Mutating a minibinder against PTS lactose/cellobiose transporter subunit IIA

The target is PTS lactose/cellobiose transporter subunit IIA: MEALENVSFQIISYAGSAKAKCYEALQAVKAGDFEKAELLLKEGQELFIEAHKVHTQLIQKEANNEAVTPTLLLIHAEDQLMNAEISREYLLEIIALQKEVAQLKKEK

The starting design is a minibinder of 74 residues: SDEERVREAYRRLAERLLSEAKSLYKELTEAIARLEKSKDDPEEVRKNMILAIIAIHHIQNRIELHAVVVSLLQ

Predicted starting complex, target first:
């Protein structure tokens, strides 16, 4: 029970931080700081990897016949991770378009 | 032109975000209808409450991203 709480809080923390890094990267692109944007996106990706490592530990328990009883907190945590992943997918597309905007302005 | 192509890409993103929000809204209304049918069954109430809350969070996500896209079309 407390182990699931710790896992759930880790997922929420990693997912929230990863999402924030992606939004910060968009702001950096808007300011023309593409090196900062790439660093922020890399940091965000690393945070997603940490969230998925925690999630994989739960899958490994299920594969080893250790029952994992889902709590509301765990379900909320997995929802937050999915929400953050969706945000990342959209923000990457938005960032790519913003880089094109910056390039078009330089060519004028 | 390349400027029109980029603007059209933003419009398609905005349309996609709203289309997904509308689809999630249908999921939310279905979860609420199931809550009405759950009566005093605690397991059904908990299940449908969770599904409704998830739908709400994903709708909010799409609306927030839509606002970002619209701000960039300015």
């Amino acid at each position: 029970m407390e182990a699931l709480e710790n896992v759930s809080f880790q997922i929420i923390s990693y997912a929230g931080s990863a999402k924030a890094k992606c939004y910060e990267a968009l702001q950096a692109v808007k300011a023309g700081d593409f090196e900062k944007a790439e660093l922020l996106l890399k940091e965000g990706q690393e945070l997603f990897i940490e969230a998925h490592k925690v999630h994989t530990q739960l899958i490994q328990k299920e594969a080893n016949n250790e029952a994992v009883t889902p709590t509301l907190l765990l379900i909320h945590a997995e929802d937050q991770l999915m929400n953050a992943e969706i945000s990342r997918e959209y923000l990457l597309e938005i960032i790519a378009l913003q880089k094109e905007v910056a390039q078009l302005k330089k060519e004028k | 032109s390349d400027e029109e192509r980029v603007r059209e890409a933003y419009r398609r993103l905005a349309e996609r975000l709203l289309s997904e929000a509308k689809s999630l809204y249908k999921e939310l209304t279905e979860a609420i209808a199931r809550l009405e049918k759950s009566k005093d069954d605690p397991e059904e109430v908990r299940k449908n409450m969770i599904l409704a809350i998830i739908a709400i969070h994903h709708i909010q996500n799409r609306i927030e991203l839509h606002a970002v896209v619209v701000s960039l079309l300015q």

Every structure and every effect on binding described here is computed rather than measured.

1. H57D is predicted to have essentially no effect on binding to the target. In the starting design, H57 on the binder's second helix forms a hydrogen bond with target D79. Aspartate gives up that bond and puts one negative charge close to another. This would ordinarily carry a cost, so the contacts do not explain the tolerance. The starting design remains the current lead.

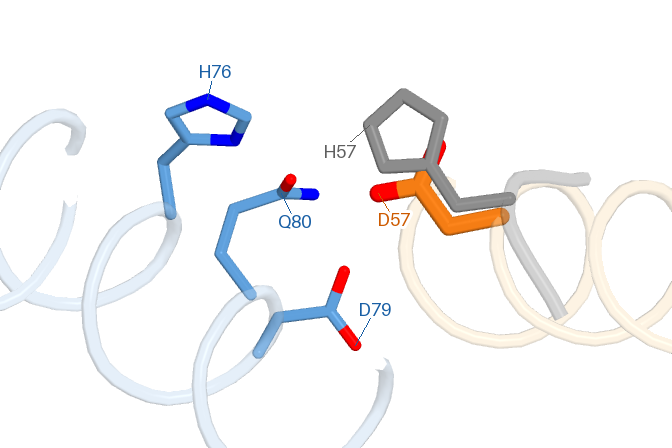
H57D is shown with the old side chain in gray, the new one in orange, and target H76, D79 and Q80 in blue. These views use one predicted model apiece and draw its polar contacts as dashes; the text follows the consensus of the predictions, so the two can differ.

2. When I50F is applied, modelled contact with the target should persist about unchanged. Binder I50, on helix 2, rests against target L72 and I75, and phenylalanine meets the same residues. This hydrophobic patch seems to accept either a branched or an aromatic side chain, with no reward for the extra size. The mutation is not kept.

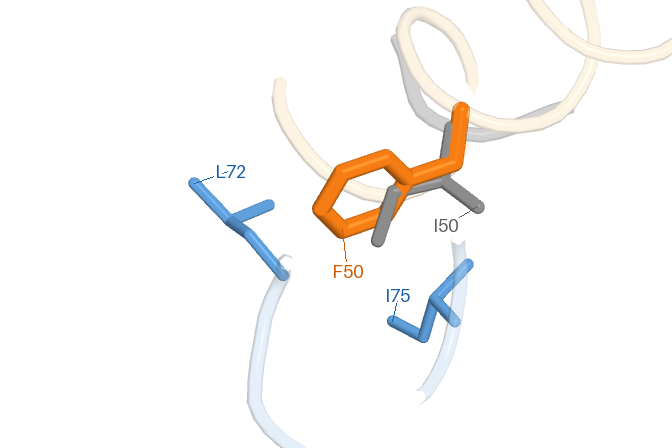
I50F is shown beside target L72 and I75.

3. With L17I, predicted affinity stays near that of the current lead. Both isomers lie against target Y90 from helix 1. Elsewhere, binder R16 loses its hydrogen bond and packing with that tyrosine, while binder V68 gains contact with target I94. The loss and the gain may roughly cancel, and L17 stays.

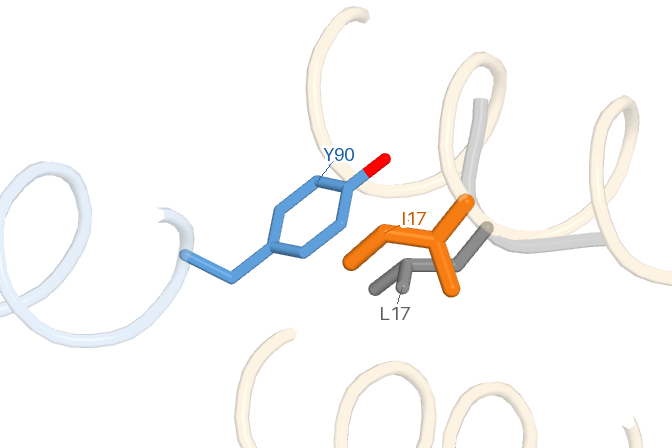
L17I is shown next to target Y90.

4. R46P is predicted to be strongly unfavorable for binding. In the current lead, R46 on helix 2 leans on target L72, but the mutant cannot be placed reliably on the target. Proline lacks the backbone NH used in helical hydrogen bonding, so it may disturb the helix, though losing the arginine could be enough by itself. The mutation is dropped.

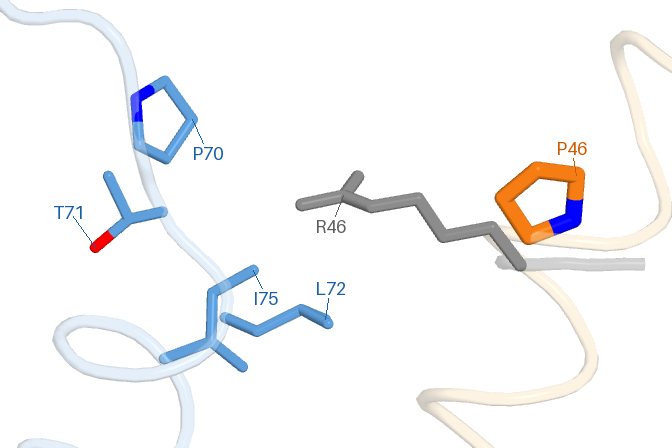
R46P is laid onto the earlier design's pose, near target P70, T71, L72 and I75.

5. When R46F is applied, the modelled interaction should weaken sharply. Phenylalanine suits a helix better than proline and could in principle cover target L72 as the arginine does, yet no dependable binding arrangement emerges. This suggests that the position needs something arginine supplies, perhaps its charge or its flexible reach. The current lead is unchanged.

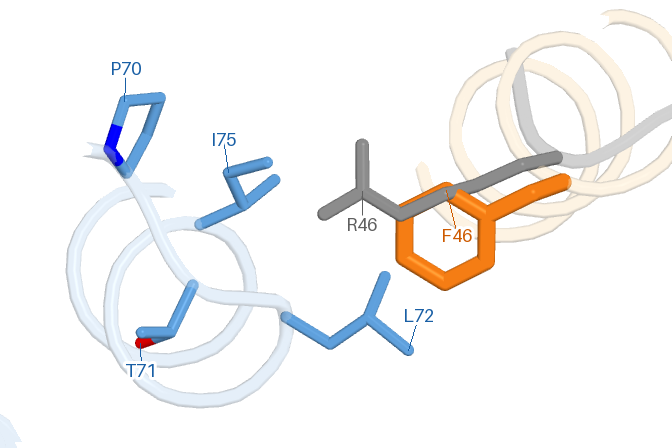
R46F is superimposed on the earlier design's pose, with target P70, T71, L72 and I75 drawn.

6. With V68W, predicted affinity falls far below that of the current lead. Binder V68, late in helix 2, only grazes target Y23, L26 and I94. Tryptophan settles against Y23 and L26, but binder R16 loses its hydrogen bond to target Y90, and binder I50 and I54 part from target L72 and D79, respectively. The bulky ring probably shifts the whole binder, so that a local gain costs contacts far along the helix. V68 stays.

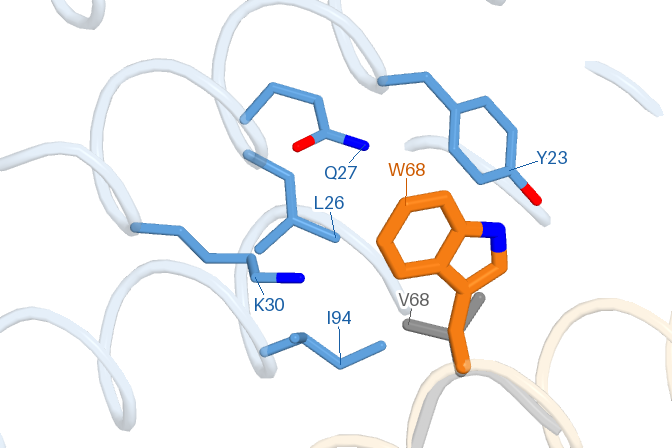
V68W is shown among target Y23, L26, Q27, K30 and I94.

7. L65Q is computed to be highly unfavorable against this target. Binder L65, on helix 2, nestles against target Y90 and L91. Glutamine touches target S87 and Y90 and forms a hydrogen bond with target Y23, but it leaves L91. The salt bridge from binder E3 to target K108 also disappears, as does the hydrogen bond from binder R16 to target Y90. A new polar bond apparently cannot replace leucine's hydrophobic fit, and the mutation is set aside.

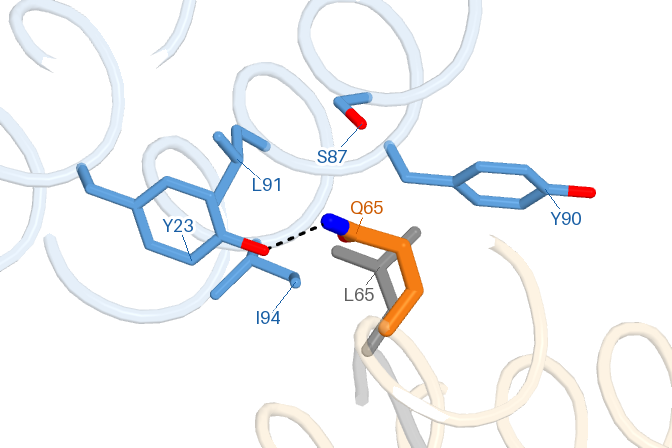
L65Q is shown with target Y23, S87, Y90, L91 and I94.

8. When R46I is applied, binding is expected to weaken greatly. Isoleucine would seem a natural partner for target L72, which binder R46 contacts, but the mutant's placement is again uncertain. Proline, phenylalanine and isoleucine all fare badly, so nonpolar character appears insufficient here. Arginine's modest contact does not explain such sensitivity. R46 is retained.

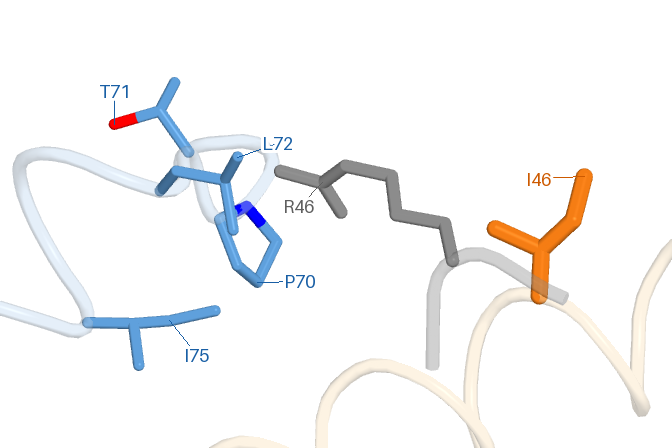
R46I is shown near target P70, T71, L72 and I75.

9. With L72S, predicted affinity improves over the current lead. Binder L72, near the end of helix 2, lies against target K30 and Q98, both of which have polar tips. Serine instead makes a hydrogen bond to K30 and a backbone hydrogen bond with Q98, and binder L65 gains contact with target S87. A small polar residue seems to match this edge of the site better than a greasy one. The L72S mutant becomes the current lead.

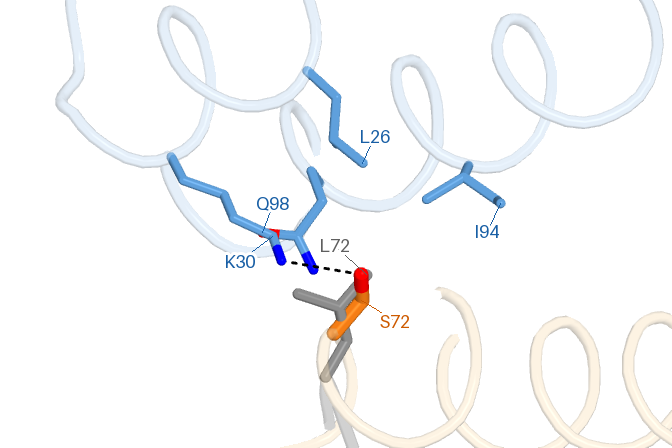
Binder mutation L72S is shown with target L26, K30, I94 and Q98.

10. E20Q is predicted to be unfavorable for binding. Binder E20, on helix 1, forms a hydrogen bond with target Y90, and so does glutamine, so the contacts alone do not account for the decline. One possibility is that a charged carboxylate accepts the tyrosine's hydrogen bond more strongly than a neutral amide does. The current lead keeps E20.

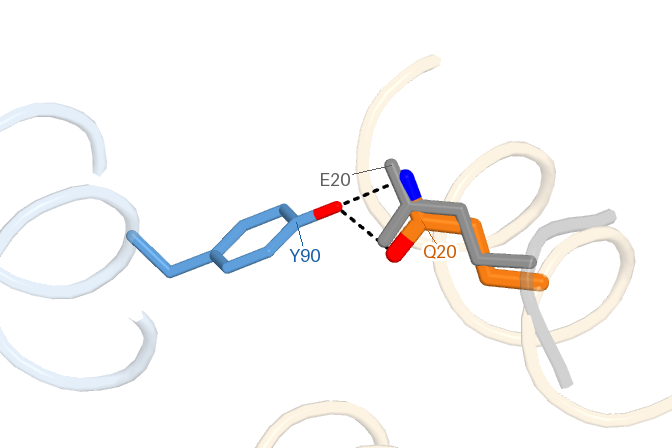
E20Q is shown beside target Y90.

11. When L65T is applied, the computed grip on the target should weaken markedly. In the current lead, binder L65 presses on target S87 and Y90; with threonine, there is no trustworthy model of the complex. Threonine is shorter, more polar and less suited to a helix. Taken with L65Q, this suggests that the site needs leucine's nonpolar bulk, and L65 stays.

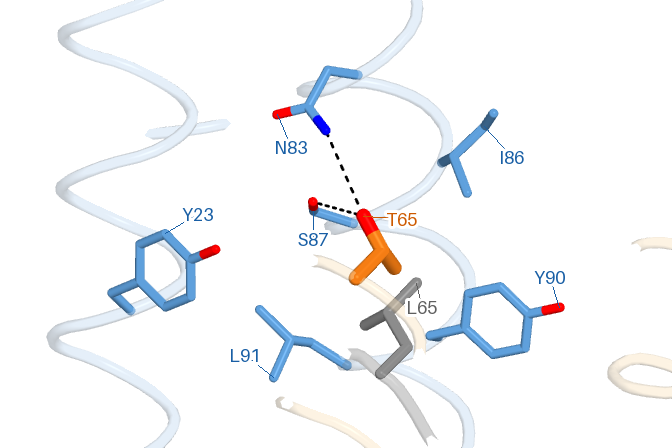
L65T is shown among target Y23, N83, I86, S87, Y90 and L91.

12. With Y10F, the current lead's predicted affinity is roughly retained. Binder Y10, on helix 1, covers target L97 and forms a hydrogen bond with target Q98. Phenylalanine lacks the hydroxyl but touches both residues. Binder S72 trades its bond to target K30 and its backbone bond with Q98 for a different hydrogen bond to Q98, and binder L65 leaves target S87. The ring appears to matter more than the hydroxyl, but with no gain the mutation is not carried forward.

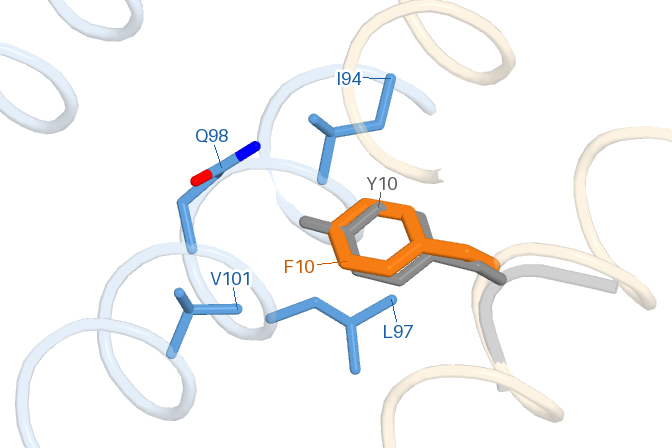
Y10F is shown with target I94, L97, Q98 and V101.

13. R5Q has an unfavorable effect on modelled binding. Binder R5, early in helix 1, forms a salt bridge with target E100, whereas the shorter, neutral glutamine finds no lasting partner on the target. Loss of the charge pair is the likely cause, and R5 is kept.

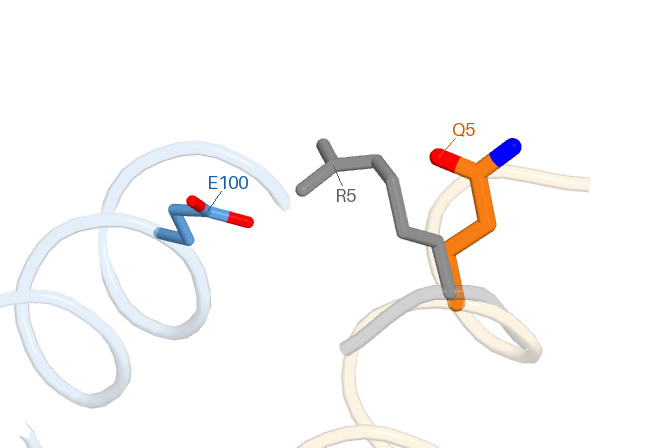
R5Q is shown next to target E100.

14. When L13F is applied, contact with the target is expected to weaken severely. Binder L13, on helix 1, fits against target Y90, E93 and I94. Phenylalanine reaches the same residues, but binder R16 loses its hydrogen bond to target Y90, binder L65 leaves target S87, and binder S72 loses its backbone bond with target Q98. As with V68W, a larger side chain may be wedging the surfaces apart. L13 stays.

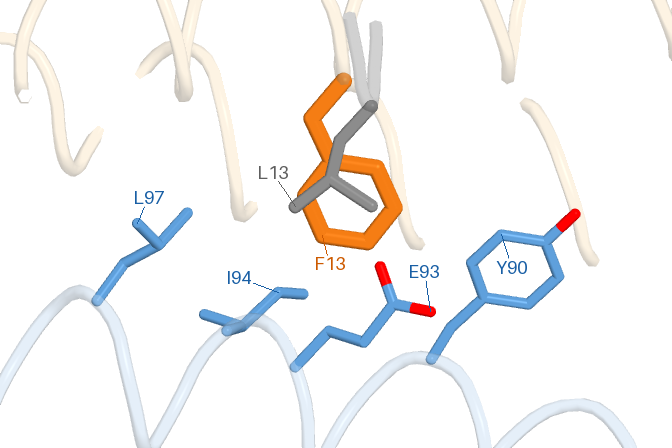
L13F is shown against target Y90, E93, I94 and L97.

15. With E20L, computed affinity is greatly diminished relative to the current lead. Leucine's side chain cannot make the hydrogen bond that binder E20 forms with target Y90, and the prediction settles on no convincing complex. The series suggests a graded preference: carboxylate first, then amide, with hydrocarbon well behind. E20 is retained.

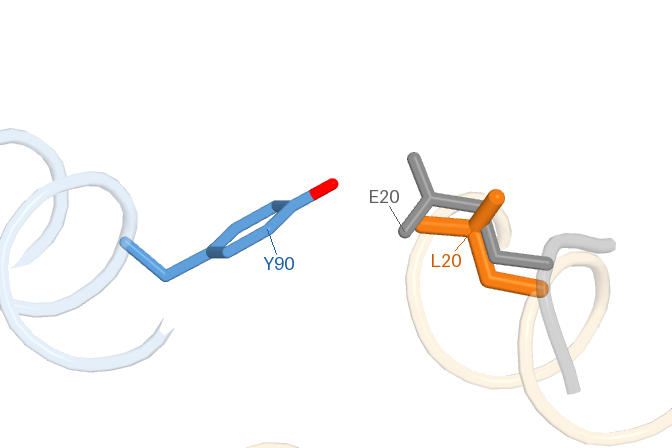
E20L is shown with target Y90.

16. R16H is predicted to be very unfavorable for binding. Binder R16, on helix 1, lies along target Y90, forms a hydrogen bond with it, and makes a salt bridge with target E93. The histidine mutant has no well-defined position on the target. Being shorter and mostly uncharged, histidine probably cannot fill these roles together. The mutation is discarded.

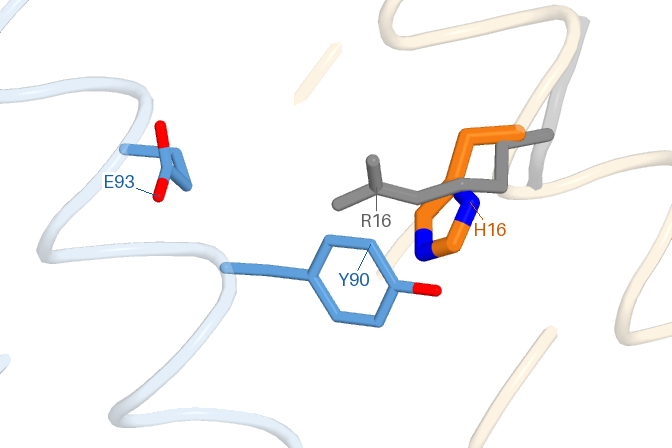
R16H is shown beside target Y90 and E93.

17. When H57N is applied, modelled contact with the target should strengthen. Asparagine preserves the hydrogen bond that binder H57 makes to target D79, and farther along helix 2, binder E64 gains a salt bridge with target K19. A compact, neutral side chain may let the helix seat better. Aspartate is similar in size, but its charge beside D79 could have cancelled such a benefit. H57N joins L72S in the current lead.

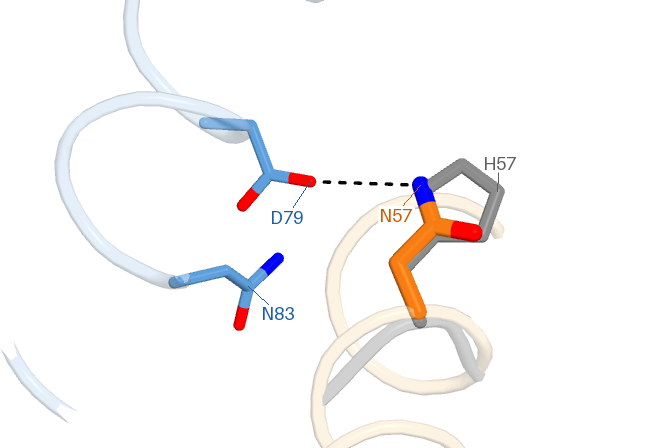
H57N is shown with target D79 and N83.

The best design overall is H57N/L72S, which is predicted to bind better than the starting design and has a confidently modelled interface: SDEERVREAYRRLAERLLSEAKSLYKELTEAIARLEKSKDDPEEVRKNMILAIIAINHIQNRIELHAVVVSSLQ

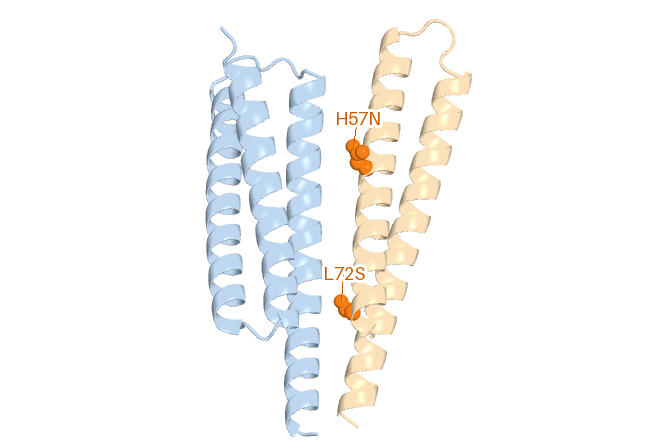
The final complex is shown with the target in pale blue, the binder in pale orange, and the side chains changed by H57N/L72S as orange spheres.

Against this target, the predictions favor a binder that surrounds target Y90 with both nonpolar and polar partners. Binder L13, L17 and L65 supply aliphatic packing, with leucine preferred over the replacements tried at 13 and 65. Binder E20 offers the tyrosine a carboxylate, and binder R16 links it to target E93. Arginine is also favored at binder position 5, opposite target E100, and at 46, although R46 shows no steady contact in the final complex and its role remains unexplained.

Small, neutral hydrogen-bonding residues are favored where the binder meets certain polar groups: asparagine at 57 facing target D79, and serine at 72 facing target K30 and Q98. There is some freedom at binder positions 10 and 50, which accept phenylalanine, and at 17, which accepts isoleucine. The predictions argue against bulky aromatics at binder positions 13 and 68, polar residues at 65, and removing the charge at 5, 16, 20 or 46.